Interviewer: The target is an Arc-like DNA binding domain-containing protein from Acetobacteraceae, possibly just one domain of it: MYCYEPAGFIASRKKWVHLWCMKQRHDEPQFKFRIPSELKEALELAAQTNNRTLTSEIIHRLEKSFSSNQSPWIAQTQKDALEFQLFQVQSKLKWLSQKWNERLDTKKPLGNLESIMYESDISALEDSILFLKNKISEIDSIK

The starting design is a 94-residue minibinder: NSPEAREEATAVLKRAKDLLYRYFAFVRSGEFNTPDAVEDFIDELEDMHDEVEDMEAEVDPDDELFLENLDFFLRRIAEMIAKLEVRLRELRAQ

A model of the two together, with the target as the first chain:
């Protein structure tokens, strides 16, 4: 029974831990406002559903709201950057494929390294396209 | 169709590409938080748009892939200018 301390020691330890927990809750700034009762009830239900306190639910929704306000431009910019990269890589692949076809249309024999370099470069661009398309699809599927 | 025009247009597109990547980086880093920063970048984009337009007039009209590339850059630059003009109005309203 050494894991179960005497009542005085346990009470003292519980009191100290309780005070420490309360101090951590109260070292953040506070502000007060009123909300419609229906909104409060909806937030309470959402907090229960998400297994967190009402305060934590409100903070989460406010943080998400600020992230969304700052994020619409950033999120759209991330997708735009991926689409720009995809266009650049697709254009390089089209150009390289045209150059490769033009080379093959000549009578001149291929050097040993020449076909390997073309095939390696084409494969790398194709892999990049697949990667970028998957990243863009991931962004669209979250919506 | 001249090699010199194609080479010059390629160099312009390289600078345009670098400018567009700077736009993406500046949005992400929060650089567009003052009217001066936004105005300066709009000026760079407008200058680049003019350069790309001038190159489009000089490139072989039968070079479809290259013209597609130029048109893509022109549209992207115009979209970025429009977005920055919205941002500029937001900053001035504060």
């Amino acid at each position: 029974m050494y894991c179960y301390e005497p009542a005085g020691f346990i009470a003292s330890r519980k009191k100290w831990v309780h005070l420490w927990c309360m101090k951590q809750r109260h070292d953040e700034p506070q502000f007060k406002f009123r909300i419609p009762s229906e909104l409060k009830e909806a937030l309470e239900l959402a907090a229960q559903t998400n297994n967190r306190t009402l305060t934590s639910e409100i903070i989460h929704r406010l943080e998400k709201s600020f992230s969304s306000n700052q994020s619409p431009w950033i999120a759209q910019t991330q997708k735009d950057a991926l689409e720009f990269q995809l266009f650049q890589v697709q254009s390089k692949l089209k150009w390289l494929s045209q150059k490769w076809n033009e080379r093959l249309d000549t009578k001149k024999p291929l050097g040993n390294l020449e076909s390997i370099m073309y095939e390696s470069d084409i494969s790398a661009l194709e892999d990049s396209i697949l990667f970028l398309k998957n990243k863009i699809s991931e962004i669209d599927s979250i919506k | 169709n001249s090699p010199e025009a194609r080479e010059e247009a390629t160099a312009v597109l390289k600078r345009a590409k670098d400018l567009l990547y700077r736009y993406f980086a500046f949005v992400r880093s929060g650089e567009f938080n003052t009217p001066d920063a936004v105005e300066d970048f709009i000026d760079e984009l407008e200058d680049m748009h003019d350069e790309v337009e001038d190159m489009e007039a000089e490139v072989d009209p039968d070079d479809e892939l290259f013209l597609e590339n130029l048109d893509f850059f022109l549209r992207r630059i115009a979209e970025m200018i429009a977005k920055l003009e919205v941002r500029l109005r937001e900053l001035r309203a504060q």

How does it sit?

Designer: Its first and third helices lie along a helical stretch of the target. In the middle, binder K17, L20, Y21, F24, F72 and F73 surround target F84. At one end, binder residues including V27, F32 and R87 gather around target W73, and at the other, binder L65 and E68 reach target K94. Binder K83 forms a salt bridge with target D80. All structures and binding effects here come from computation, not measurement.

Interviewer: What does the mutation E31N do?

Designer: It is predicted to improve binding, and this design becomes the current lead. Neither side chain at this loop position keeps hold of the target, but the surroundings shift. The backbones of binder V27 and S29 gain hydrogen bonds to target Q70, and binder R28 meets target I74, while binder Y23 loses its hydrogen bond to target W73. The benefit is probably indirect, since asparagine can favor different loop shapes.

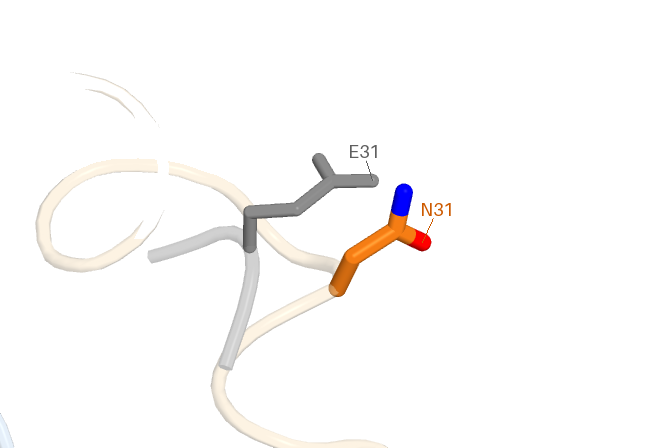
E31N with the old binder overlaid on the new pose, old side chain gray and new orange; target residues, blue in these close-ups, are too distant to appear. The close-ups each come from a single predicted structure, whose polar contacts are dashed; the text follows the consensus of the predictions, so the two can differ.

Interviewer: What about Y21D with V86G?

Designer: Predicted binding is far weaker. In the current lead, Y21 on helix 1 rests against target F84 and hydrogen-bonds to target Q88, while V86 on helix 3 touches target W73. The variant cannot be placed reliably. Both mutations remove nonpolar surface and glycine can loosen a helix, so either could be responsible.

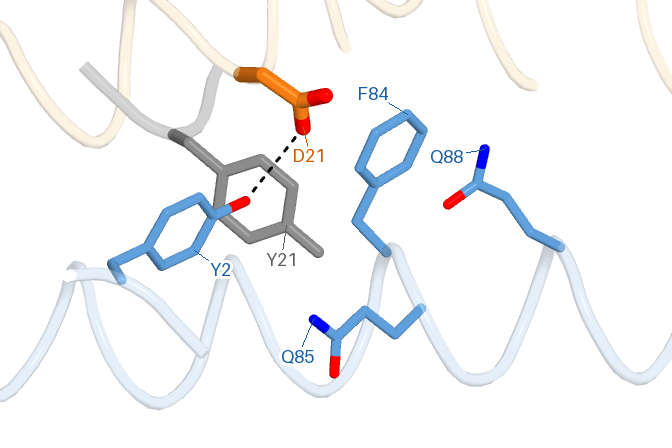
Y21D with target Y2, F84, Q85 and Q88.

Interviewer: And L65Q with K83R, both in helix 3?

Designer: That design is predicted to bind more weakly. Leucine at 65 lies against target K94 and W95, whereas glutamine only grazes target S91 and W95. Arginine at 83 keeps the salt bridge to target D80 and the contact with W73, adding Q76. The binder's backbone hydrogen bonds to target Q70 also disappear. Losing the leucine's hydrophobic contact is a plausible cause, though the mutations are not separated.

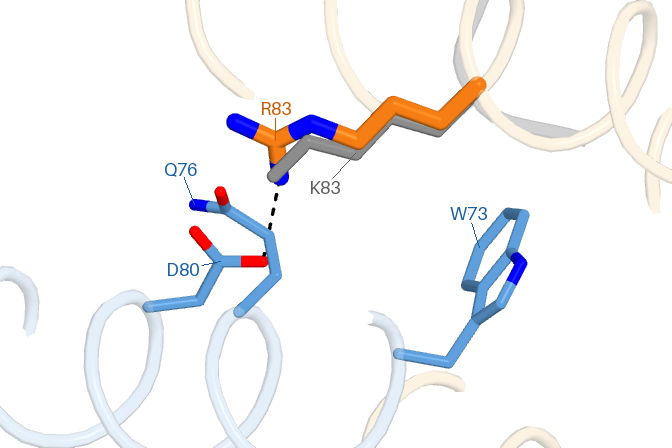
K83R with target W73, Q76 and D80, the old binder overlaid on the new pose.

Interviewer: How do Y23D, F24M, L65T and E90D fare together?

Designer: They are predicted to be very damaging. Binder Y23 only brushes the target, but its helix 1 neighbor F24 covers target T77, D80, A81 and F84. Binder L65 meets target K94 and W95, and binder E90, on helix 3, hydrogen-bonds to target W73. No trustworthy complex emerges for the variant. Losing the ring at 24 and shortening 65 and 90 might undermine the middle and both ends at once.

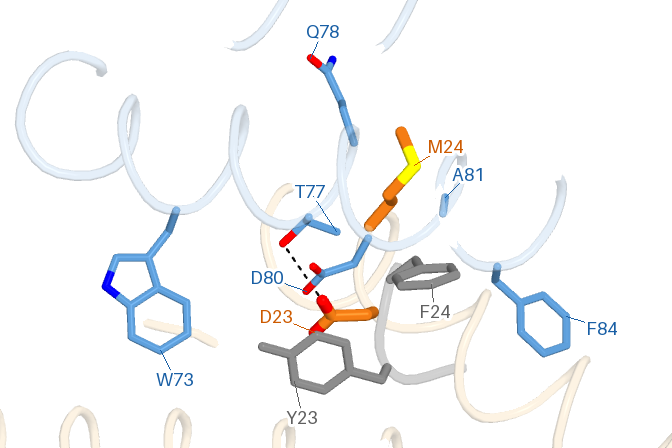
F24M and Y23D with target W73, T77, Q78, D80, A81 and F84.

Interviewer: Suppose the mutations are Y23R, L65M, N69D and K83L.

Designer: The combination is predicted to impair binding severely. With its placement uncertain, only the old contacts guide us. Leucine at 83 cannot make the lysine's salt bridge to target D80, and aspartate at 69 puts a charge where asparagine touches target F87. Either might hurt, as might the changes at 23 and 65.

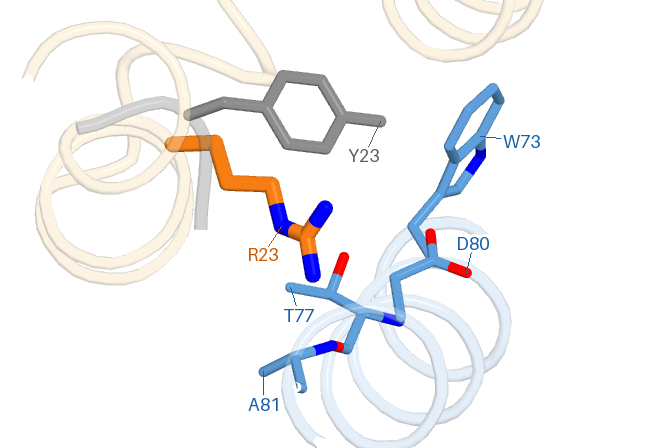
Y23R with target W73, T77, D80 and A81, the variant overlaid on the earlier pose.

Interviewer: What happens with F72Y and F73Y?

Designer: Predicted binding is stronger, and both carry forward into the current lead. These helix 3 rings keep their places, 72 against target F84 and F87, and 73 against target F84. Binder Y73 also gains a hydrogen bond to target Q88. Tyrosine seems to suit an aromatic patch with a polar rim, although neither mutation can take sole credit.

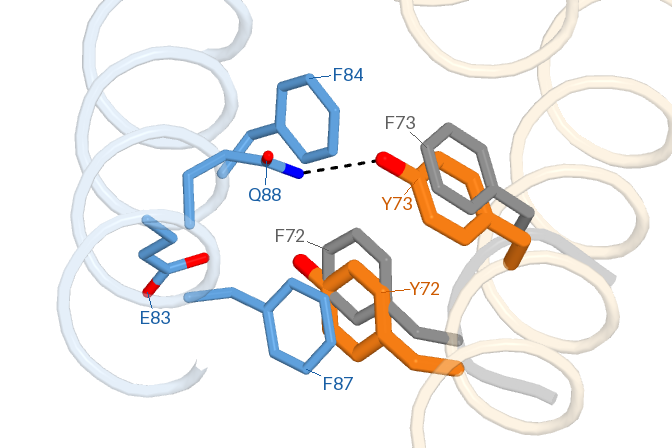
F72Y and F73Y with target E83, F84, F87 and Q88.

Interviewer: And V27L, E68D, Y73W and E90H?

Designer: This design is predicted to bind much more weakly. In the current lead, binder V27 nestles against target W73 and T77, and binder E68 pairs with target K94. The variant has no dependable binding arrangement, so explanations are tentative. Larger side chains at 27 and 73 may crowd the interface, aspartate may reach the lysine less easily, and histidine at 90 may not reproduce the hydrogen bond to target W73.

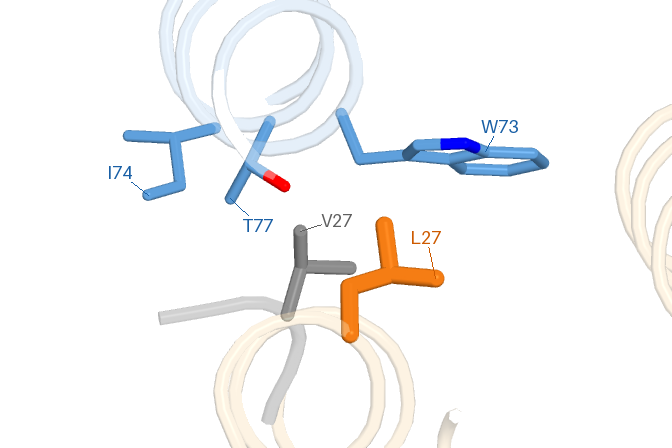
V27L with target W73, I74 and T77.

Interviewer: What do L20K and R87F give?

Designer: They are predicted to be very harmful. Binder L20 touches target F84, and binder R87 lies against target W73, but where the variant sits is unclear. Lysine may fit poorly in the nonpolar cluster around target F84, and phenylalanine lacks the flexibility and charge that let arginine lie along a tryptophan ring.

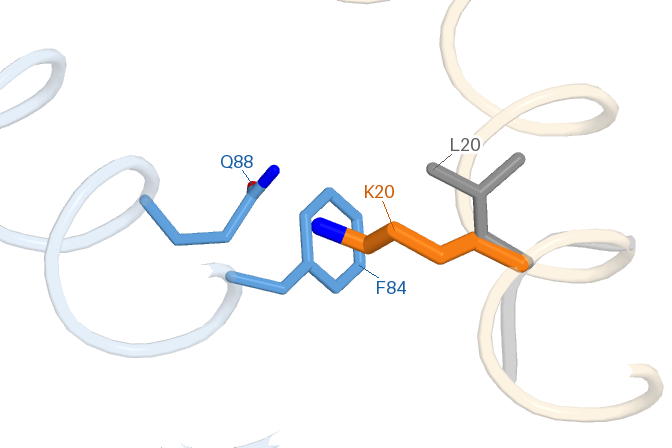
L20K with target F84 and Q88, the variant overlaid on the earlier pose.

Interviewer: How about N69T alone?

Designer: It is predicted to be tolerated, with little change, so the current lead stays. On helix 3, threonine keeps the asparagine's contact with target F87 but loses its hydrogen bond to target S91. That bond apparently contributes little.

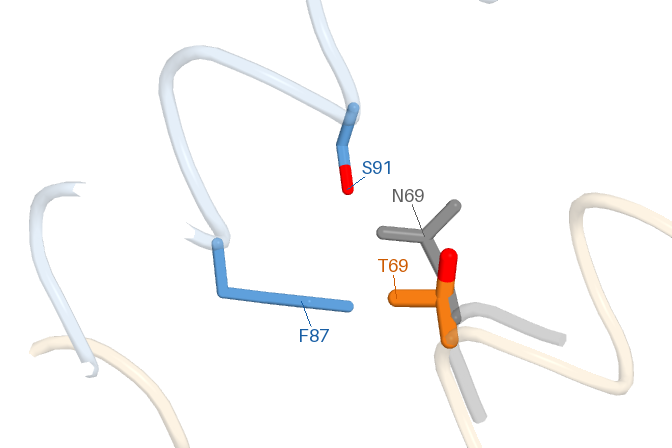
N69T with target F87 and S91.

Interviewer: What is the effect of F24G with Y72E?

Designer: The pair is predicted to impair binding. Glycine at 24 gives up the ring's contacts with target T77, D80, A81 and F84. Glutamate at 72 still touches target F87 but leaves F84. Binder R76 picks up a contact with target F84, which seems insufficient to replace the lost rings.

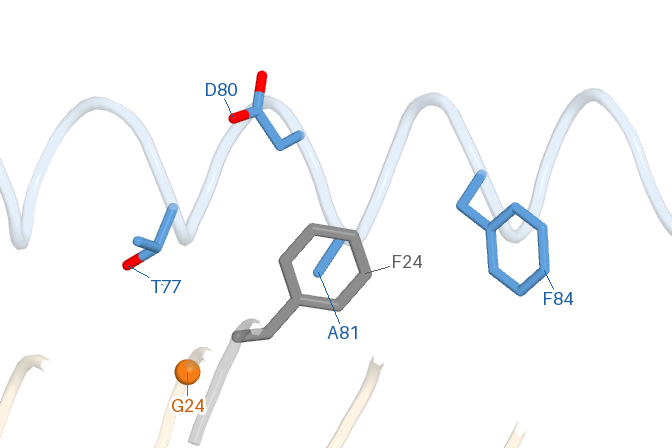
F24G with target T77, D80, A81 and F84.

Interviewer: And K17A, F24Y, D36Q and M80Y?

Designer: Together they are predicted to be advantageous, and all enter the current lead. Alanine at 17 still touches target F84, and tyrosine at 24 covers the same patch as phenylalanine. Position 36, on helix 2, has no lasting target contact before or after. Tyrosine at 80, on helix 3, reaches target D80, which methionine does not. Binder Y21 takes over the hydrogen bond to target Q88 from binder Y73. The added contact may help, despite binder E79 now lying near the like-charged target D80, but no mutation is isolated.

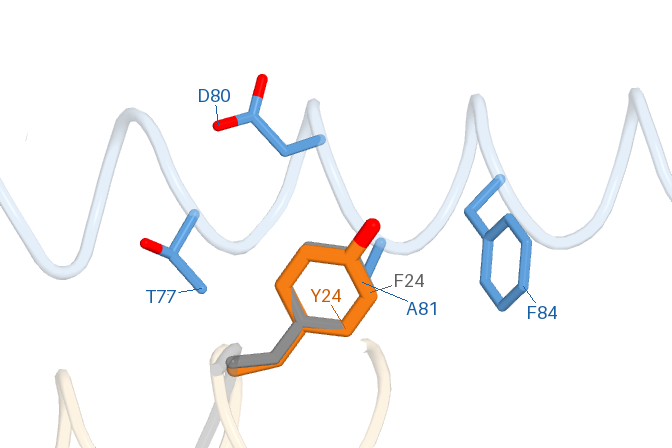
F24Y with target T77, D80, A81 and F84.

Interviewer: What about Y21N, R28P, N33Q and E90Q?

Designer: Predicted binding is about the same, and the current lead stays. Asparagine at 21 only skims target F84, losing the tyrosine's contacts with Q85 and Q88. Proline at 28 still meets target I74. Glutamine at loop position 33 lets go of target S67 and Q70, and glutamine at 90 loses the hydrogen bond to target W73. The contacts do not explain why this costs so little, but those interactions appear dispensable here.

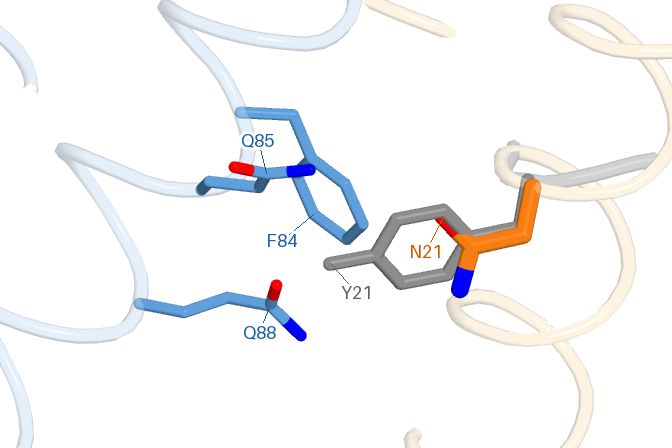
Y21N with target F84, Q85 and Q88.

Interviewer: What does L20W do by itself?

Designer: It is predicted to be severely damaging. Tryptophan touches target F84, as leucine does, but neighboring binder Y21 loses its contacts with target F84 and Q88, and binder R76 gains a salt bridge to target D80. Since Y21's contacts look dispensable, the likelier problem is a bulky ring disturbing the wider fit. With the L20K design also faring poorly, this position seems to prefer a moderate, nonpolar side chain.

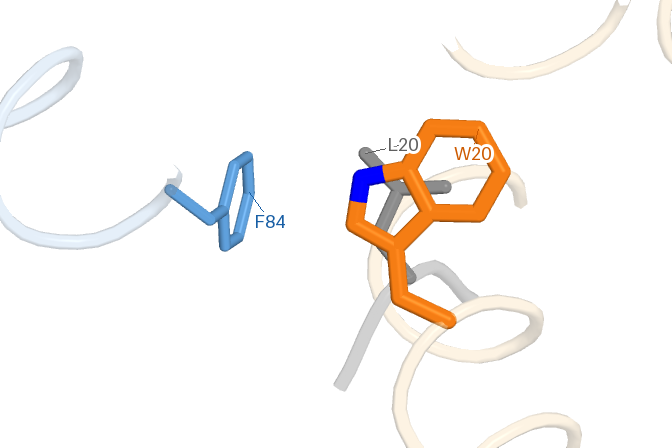
L20W with target F84.

Interviewer: And R75E with K83P?

Designer: Predicted binding is much weaker. Binder R75 has no persistent target contact, while binder K83 touches target W73 and pairs with D80. The variant's position is unresolved. Proline removes that positive charge and probably distorts helix 3, though the charge reversal at 75 could contribute.

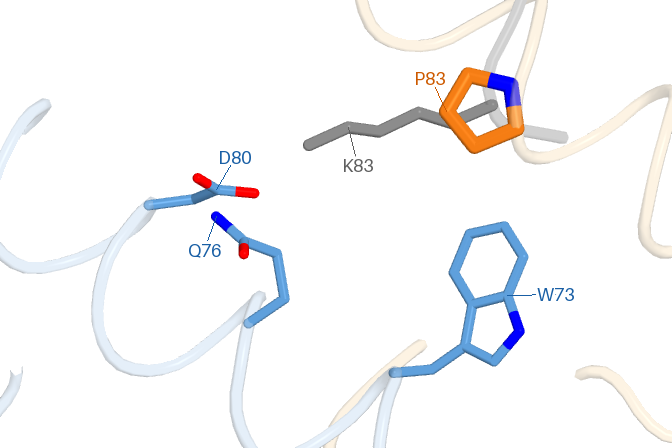
K83P with target W73, Q76 and D80, the variant overlaid on the earlier pose.

Interviewer: How does a design with Y24L, F32N, N33Y and E90W do?

Designer: It is predicted to bind far more weakly. Leucine at 24 keeps target T77, D80 and A81 but misses F84. In the loop, asparagine at 32 loses the phenylalanine's contacts with target Q70 and W73, while tyrosine at 33 trades target S67 and Q70 for W73. Tryptophan at 90 makes no stable target contact. Losing the rings at 24 and 32 may matter most, since the contacts at 33 and 90 can be given up in another design.

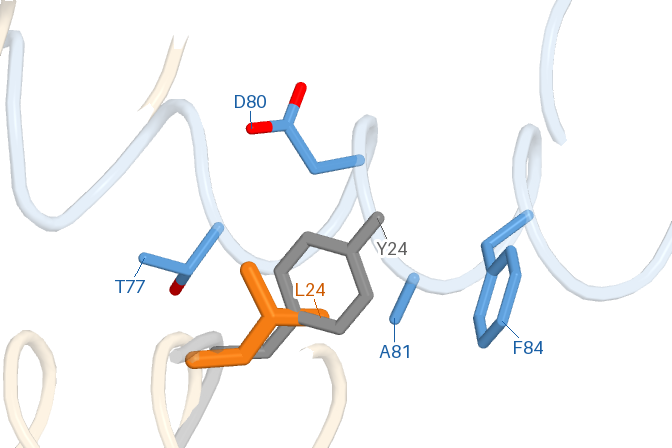
Y24L with target T77, D80, A81 and F84.

Interviewer: What about Y23R, Y73F, R87Q and E90D?

Designer: These are predicted to be strongly harmful. Binder Y73 lies against target F84 and F87, binder R87 and E90 both meet target W73, and binder Y23 grazes it. The variant yields no credible placement. Phenylalanine at 73 is already present in the starting design, so suspicion falls more on the changes around target W73.

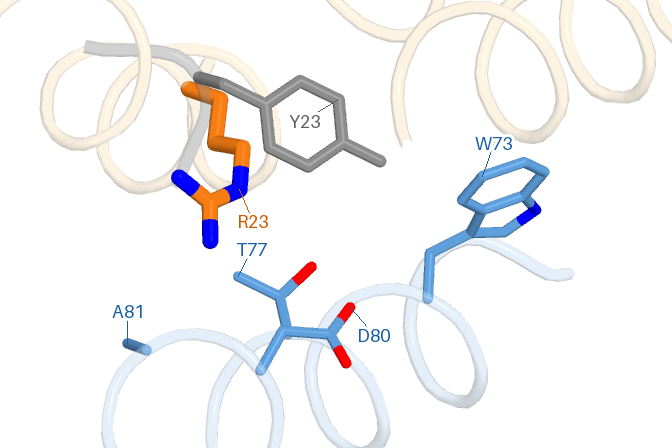
Y23R with target W73, T77, D80 and A81, the variant overlaid on the earlier pose.

Interviewer: Which design is best overall?

Designer: The one carrying K17A, F24Y, E31N, D36Q, F72Y, F73Y and M80Y. It is predicted to bind far more tightly than the start, with a confidently modelled interface.

Its sequence is: NSPEAREEATAVLKRAADLLYRYYAFVRSGNFNTPQAVEDFIDELEDMHDEVEDMEAEVDPDDELFLENLDYYLRRIAEYIAKLEVRLRELRAQ

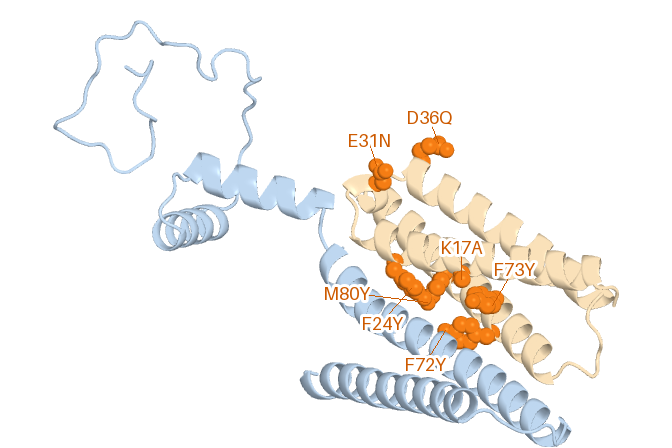
The whole final complex, target pale blue and binder pale orange, with side chains that differ from the start as orange spheres.

Interviewer: So what does this target want from a binder?

Designer: The predictions favor covering its exposed aromatic residues. Around target F84 and F87, that means rings at binder 24, 72 and 73, all tyrosine in the best design, and leucine at 20. Around target W73, they favor keeping binder V27, F32, V86 and R87, with the backbone at 27 and 29 hydrogen-bonding to target Q70. Target D80 suits a positive charge at binder 83, with Y80 alongside, and target K94 and W95 suit binder L65 and an acidic E68. Most of these preferences are inferred from combined mutations.

Side-chain hydrogen bonds from binder 21, 33, 69 and 90 look negotiable. The predictions argue against bulk or charge at 20, losing the ring at 24, and putting proline or glycine in helix 3 where it faces the target.